The target was a winged helix-turn-helix transcriptional regulator from Hymenobacter.

Target sequence: MPVIPAEPTGVPVIDALAERIARRDQPRDTTDPRRFEPDRIRARIAEALRPLVPGRNSRGYGTMSHICYAFVEREASTTAQLAAAAGVQRIAAGHALGSLVRAGVLRWANVGTHRYYRLTRFGEDWLLALARCETPPAAPATGQ

Starting minibinder sequence: MTKEEIRAVLQELRGEKSPERFISRLRTEIAERITDPDLLEIKEDAKSSISMLLDEGPDMMKNRWNHLEYDLDHVQ

Co-folded model of the target and the binder:
């Protein structure tokens, strides 16, 4: 049997009642309108890093979140570029990058004399989910 | 080299305790054998894993194994 969609009755007082009830029953939209702003994305990144890179302080997660966010805009980055993106000295960026490589979010390769960082496939899936306000994939099982 | 062949080599490496043999087999049996452009991400992750194990030490062998398996399960 086909499903016949509901239609207005054409009687103004009845249709107005139906409209009032439908408006009252409409679910409220509580979605954060700023959820895609960089600082909101970085906040989600910082929180998602806690299980991947435990034992850091708030500044460390902040630094790592800026580094991860740089890969929304760039496919590959040097240590110097990532230090600039995070507003830290190169040594601090190096420590954060080492943590992110160990966590499996980043990988690196040498091109000439420069080390270039890129997202791993896990890192791509993980970062995209966080940018979209979705649940990121679980890290591969640890073997530390 | 196909994904199935890569998985077979990874399964053999799962129990490898020698860092030197792990690195050697990862290099010669996976990284150097992949020519399929659809598998380039896996090839690059294998090369990165070799570099990381040489640069930062062998404690991460199981971690690198797990991430290579993730690549294999998720690369189309």

All structures and effects on binding were inferred from computed models of the complex, and none was measured.

## Step 1: positions 44 and 60

The starting design, as the first baseline, received glutamine in place of Glu44 and alanine in place of Met60. In the binder's third helix, Glu44 had only grazed target Arg107, while Met60, in the fourth, had packed against target Arg102. On this prediction, the pair would make binding weaker, and it was set aside. The variant could not be placed reliably on the target. Alanine may have been too short to supply methionine's packing, but the two effects could not be separated.

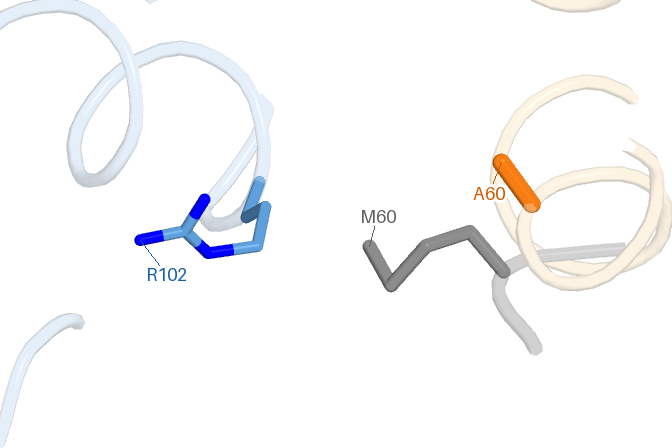
Alanine in place of Met60 beside target Arg102, with the old side chain in gray, the new one in orange and the target in blue. These views use one predicted model apiece and draw its polar contacts as dashes; only those that persist from model to model count as bonds in the text.

## Step 2: position 55

Glutamine was introduced in place of Asp55, a third-helix residue in marginal contact with target Arg115. What the model showed was steady binding, so the baseline was retained. Gln55 lay against target Trp108 and formed a hydrogen bond with Arg115. The longer amide may have gained in reach what it gave up in attraction to the arginine's positive charge.

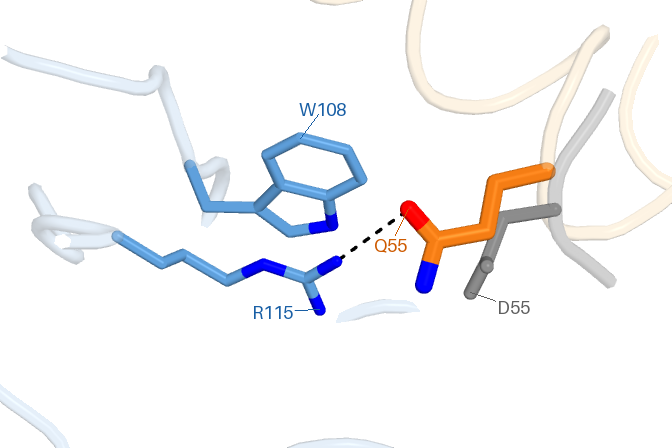
Glutamine in place of Asp55, with target Trp108 and Arg115.

## Step 3: position 39

This step put phenylalanine in place of Leu39, a binder loop residue with no persistent target contact. The variant was expected to bind more tightly than the baseline, and replaced it. Phe39 also made no lasting contact, although the backbone of binder Glu44 gained a hydrogen bond to target Arg107. The ring may have adjusted the neighbouring third helix, but no direct contact explained the gain.

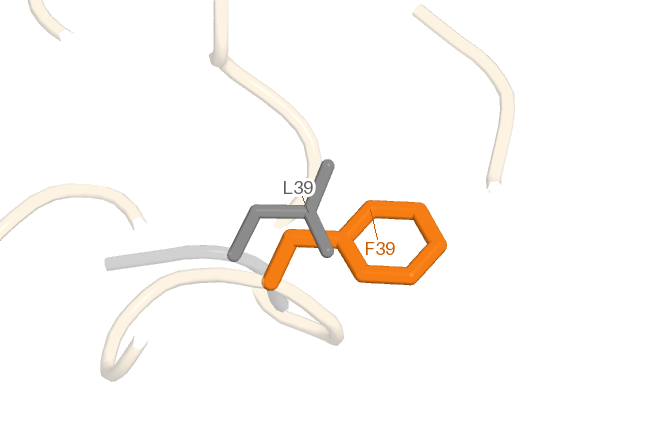
Phenylalanine in place of Leu39, with no target residue near enough to be drawn.

## Step 4: position 52

Isoleucine was tried in place of Met52, which had rested against target Arg107 and Trp108 from the third helix. On this prediction, the substitution would make binding much stronger, and it joined Phe39 in the baseline. Ile52 kept those contacts and also packed against target Val101, while binder Glu56 gained a salt bridge with target Arg102. Branched and less flexible than methionine, isoleucine probably fitted this nonpolar patch more snugly, perhaps seating the helix so that the nearby charges could pair.

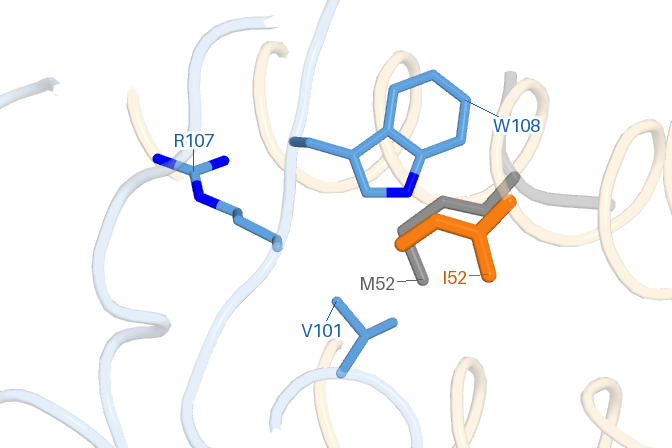
Isoleucine in place of Met52, with target Val101, Arg107 and Trp108.

## Step 5: position 70

The fourth helix received glutamine in place of Tyr70. The tyrosine had lain among target Arg121, Phe122, Asp125 and Pro140, making a hydrogen bond to Asp125. With glutamine introduced, the model showed far looser binding, and tyrosine was kept. No dependable arrangement of the complex emerged. Glutamine can form hydrogen bonds, but it presumably could not replace the broad ring that spanned a target helix and loop.

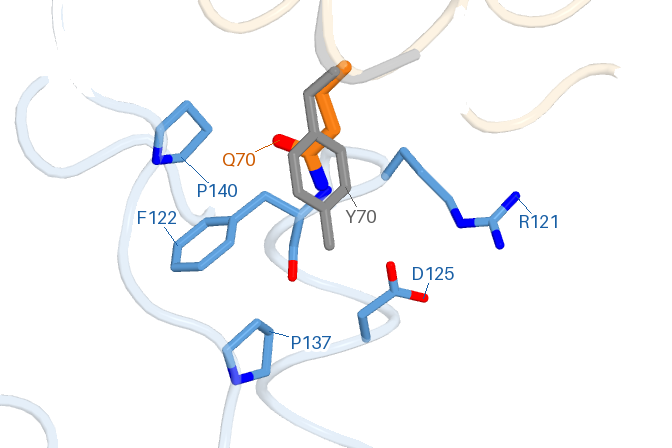
Glutamine in place of Tyr70, overlaid on the earlier design's pose, with target Arg121, Phe122, Asp125 and Pro140.

## Step 6: positions 48 and 63

Alanine in place of Ser48 was combined with aspartate in place of Asn63. From the third helix, Ser48 had contacted target Arg107 and hydrogen-bonded to the backbone of target Trp108; from the fourth, Asn63 had bonded to the backbone of target Arg102. The variant was predicted to bind far less tightly than the baseline and was discarded. Its position on the target was uncertain. Alanine lacks a hydroxyl and a charged aspartate side chain cannot donate a hydrogen bond, so either substitution could have broken a link to the target backbone.

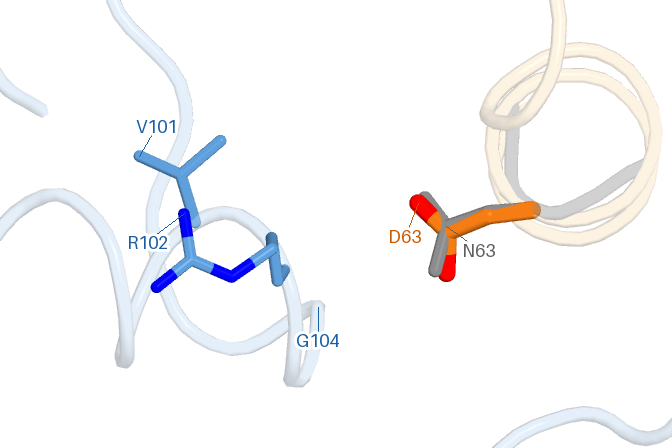
Aspartate in place of Asn63, overlaid on the earlier design's pose, with target Val101, Arg102 and Gly104.

## Step 7: position 66

Histidine was introduced in place of Asn66, a fourth-helix residue lying against target Pro140. On this prediction, binding would be little different, and the baseline stood. His66 touched both Pro140 and Ala141 of the target, while the bond between the binder's Glu44 backbone and target Arg107 disappeared. The ring seemed to be accommodated along the target loop without net benefit.

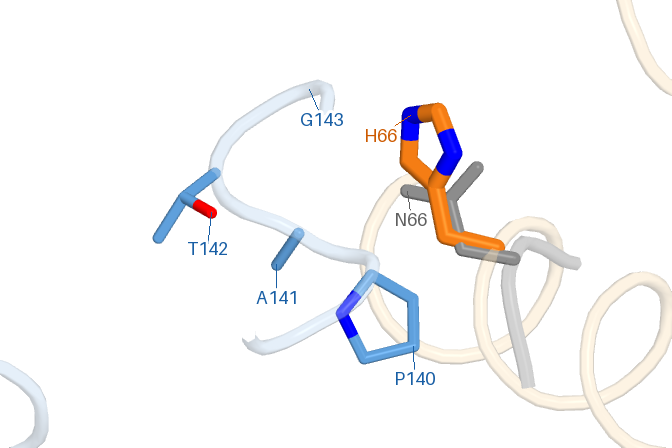
Histidine in place of Asn66, with target Pro140, Ala141, Thr142 and Gly143.

## Step 8: position 66 revisited

Methionine was then tried in place of Asn66, at the same contact with target Pro140. Here the model showed looser binding, and asparagine remained. Like histidine, Met66 packed against target Pro140 and Ala141, and the backbone bond from binder Glu44 was again lost. The contacts thus did not explain the difference, although the site may prefer a polar side chain.

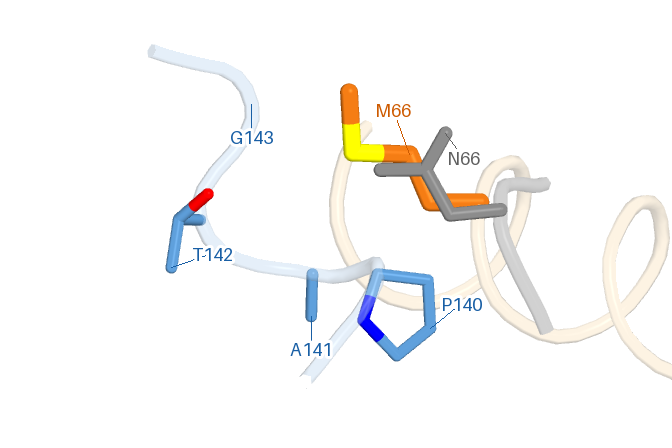
Methionine in place of Asn66, with target Pro140, Ala141, Thr142 and Gly143.

## Step 9: position 44

Glutamine in place of Glu44 was now examined alone, in a baseline where this residue's backbone bonded to target Arg107. The variant was expected to bind far less tightly than the baseline and was not retained. Gln44 only brushed Arg107, and binder Asp45 lost its packing against that arginine. Since the backbone bond had vanished without penalty in step 7, the likelier cause was the removal of negative charge near Arg107, together with the disturbance of Asp45.

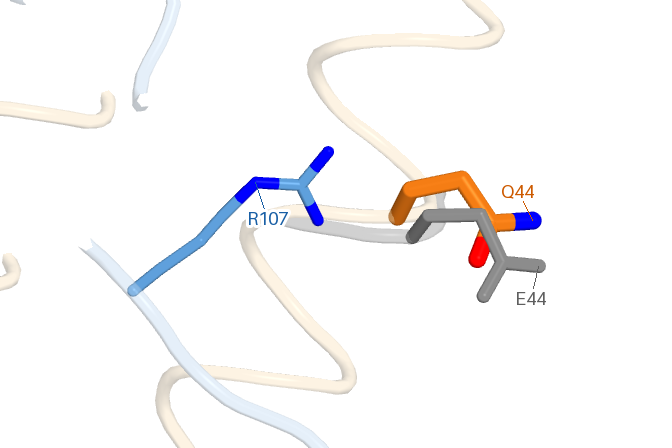
Glutamine in place of Glu44, with target Arg107.

## Step 10: position 64

Leucine was put in place of Arg64, which had made glancing contact with target Thr120 from the fourth helix. On this prediction, leucine would make binding weaker, so arginine stayed. Leu64 had no consistent partner on the target, and the backbone bond from binder Glu44 to target Arg107 was lost. These small changes offered no clear explanation.

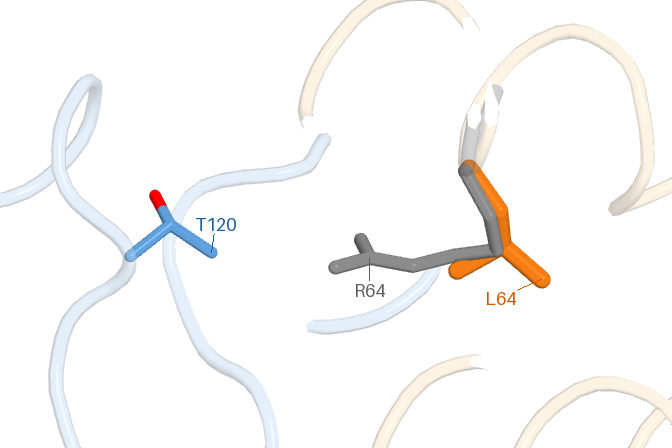
Leucine in place of Arg64, with target Thr120.

## Step 11: position 45

The third helix received tyrosine in place of Asp45, which had packed against target Arg107. What the model showed was much looser binding, and the substitution was dropped. The complex had no well-defined geometry from which to read new contacts. A bulky neutral ring may have crowded the arginine while removing a charge that complemented it.

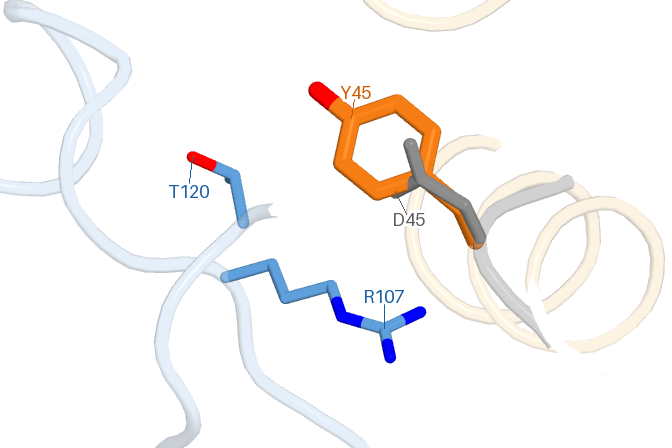
Tyrosine in place of Asp45, overlaid on the earlier design's pose, with target Arg107 and Thr120.

## Step 12: positions 62 and 71

Glutamate was introduced in place of both Lys62 and Asp71 in the fourth helix. Lys62 had rested on target Thr142, whereas Asp71 had scarcely reached target Arg121. The variant was predicted to bind more tightly than the baseline, and both substitutions were carried forward. Glu62 kept the packing on Thr142 and added a hydrogen bond to it, and Glu71 packed against Arg121, although the backbone bond from binder Glu44 was lost. A hydrogen-bond acceptor at 62 and a longer acidic side chain at 71 could each have helped, but neither was tested alone.

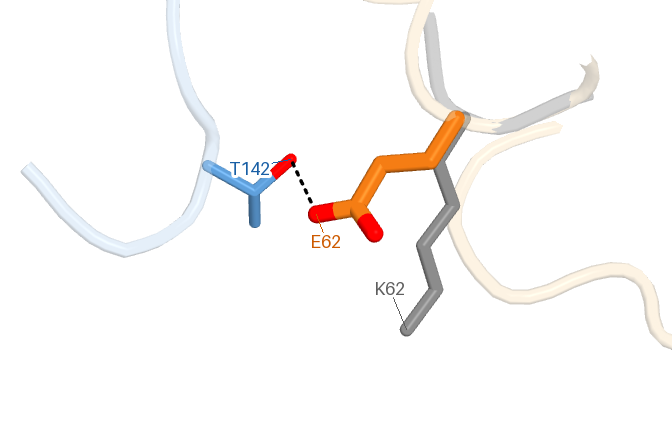
Glutamate in place of Lys62, with target Thr142.

## Step 13: position 60

Aspartate was tried in place of Met60, which in this baseline covered target Val101 and Arg102. On this prediction, it would make binding much weaker, and methionine was retained. Asp60 made only slight contact with Arg102, and binder Glu56 lost its salt bridge to that residue. A new hydrogen bond from binder Arg64 to the Val101 backbone did not compensate. Despite the nearby positive charge, the position appeared to need a long nonpolar side chain, a reading consistent with step 1.

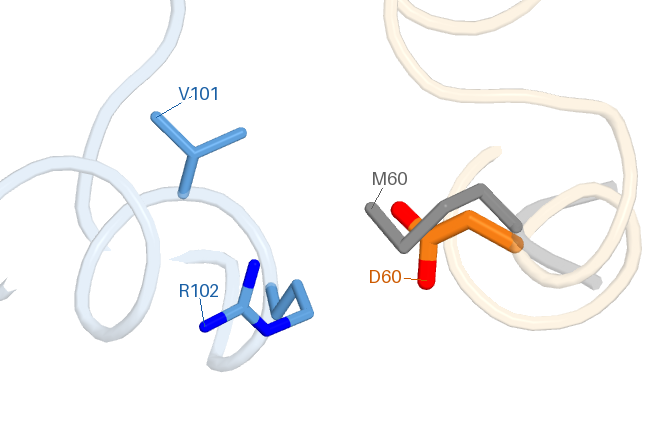
Aspartate in place of Met60, with target Val101 and Arg102.

## Step 14: positions 14 and 41

Glutamate in place of Arg14 was paired with threonine in place of Glu41. Arg14, in a binder loop, had no sustained target contact, while Glu41, in the third helix, had formed salt bridges with target Arg107 and Arg118. With both introduced, the model showed far looser binding, and the baseline was unchanged. Neither new residue engaged the target steadily. Loss of the salt bridges on changing to short, neutral threonine was a plausible cause, though the charge reversal at 14 could also have contributed.

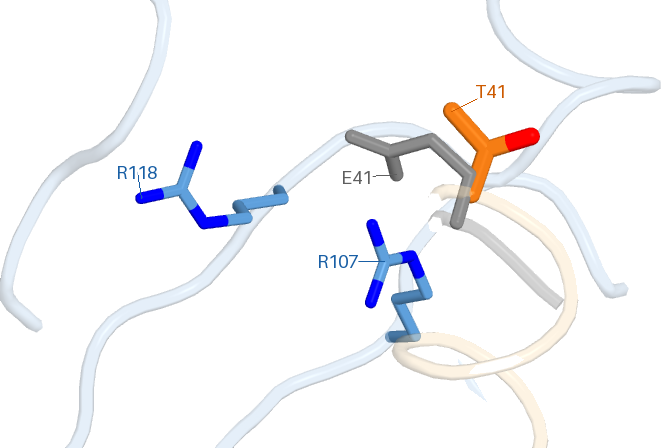
Threonine in place of Glu41, with target Arg107 and Arg118.

## Step 15: positions 60 and 70

This step put tyrosine in place of Met60 and phenylalanine in place of Tyr70. Met60 had contacted target Val101 and Arg102, and Tyr70 had bonded to target Asp125 amid Arg121, Phe122 and Pro140. The variant was expected to bind far less tightly than the baseline and was set aside. No trustworthy binding mode was found. Phenylalanine lacked the hydroxyl for Asp125, and a rigid ring at 60 may have fitted poorly where methionine could bend; either or both could have been responsible.

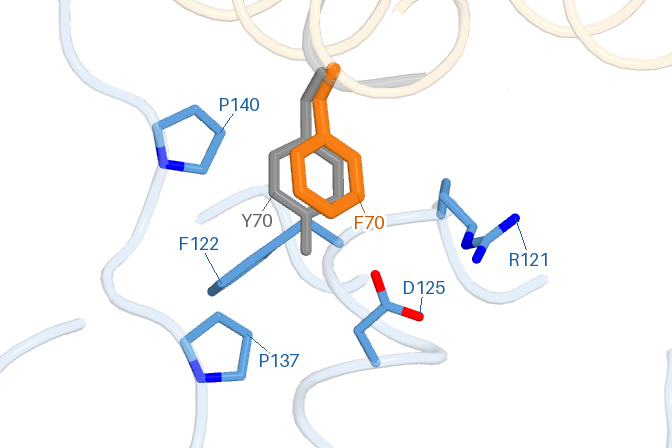
Phenylalanine in place of Tyr70, overlaid on the earlier design's pose, with target Arg121, Phe122, Asp125 and Pro140.

## Step 16: positions 41 and 70

Proline was introduced in place of both Glu41, the partner of target Arg107 and Arg118, and Tyr70, which had occupied the site around target Phe122 and Asp125. On this prediction, the pair would make binding much weaker, and it was rejected. The model could not settle on a placement for the binder. Proline offers neither a charge nor an aromatic ring and cannot donate a backbone hydrogen bond, so the substitutions probably removed both sets of contacts and may also have distorted the helices.

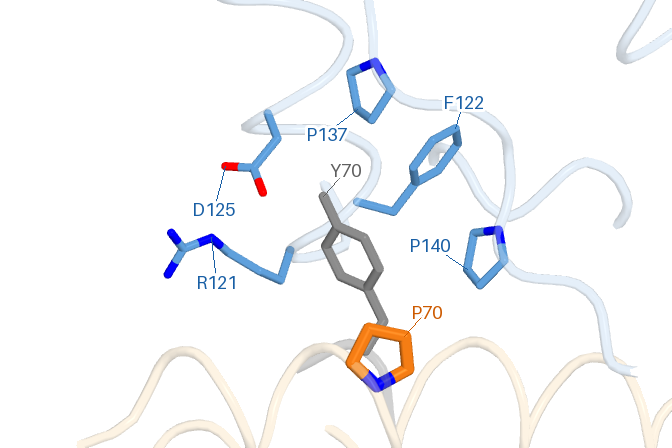
Proline in place of Tyr70, overlaid on the earlier design's pose, with target Arg121, Phe122, Asp125 and Pro140.

## The resulting design and the target's preferences

The best design was that of step 12, which carried Phe39, Ile52, Glu62 and Glu71. Its interface was modelled with confidence, and it was predicted to bind far more tightly than the starting design.

Final sequence: MTKEEIRAVLQELRGEKSPERFISRLRTEIAERITDPDFLEIKEDAKSSISILLDEGPDMMENRWNHLEYELDHVQ

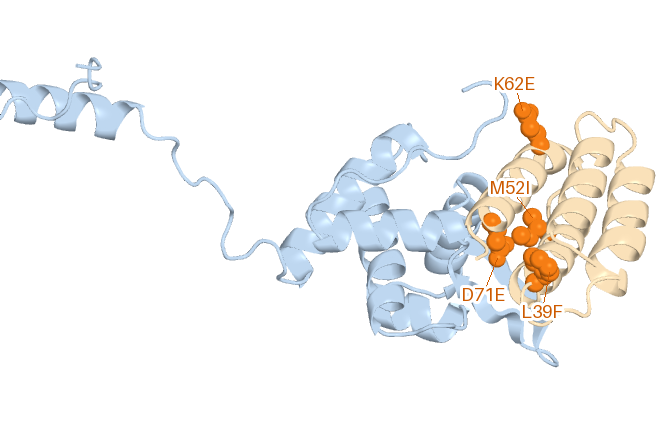
The final complex, with the target in pale blue, the binder in pale orange and the side chains that differ from the start as orange spheres.

The predictions favored a binder whose third and fourth helices met the target's arginines with acidic side chains. Binder Glu41 formed salt bridges with target Arg107 and Arg118, as did Asp45 with Arg107, Asp55 with Arg115, and Glu56 and Asp59 with Arg102. Glutamate was also preferred to glutamine at 44, whereas position 55 tolerated the amide. Among these charges, nonpolar packing was favored: isoleucine at 52 against target Val101 and Trp108, and methionine at 60 against Val101 and Arg102.

The models also favored tyrosine at 70, with its ring against target Arg121, Phe122 and Pro140 and its hydroxyl bonded to Asp125, flanked by binder His67 and His74. Small polar side chains at 48 and 63, which bonded to the target backbone, and glutamates at 62 and 71 were supported only as pairs, while phenylalanine at 39 appeared to help indirectly. The predictions argued against neutralizing the acids around target Arg107, shortening Met60 to an acid, exchanging Arg64 or Asn66 for the nonpolar residues tried, giving up the ring at 70, and placing prolines at the helical contact positions.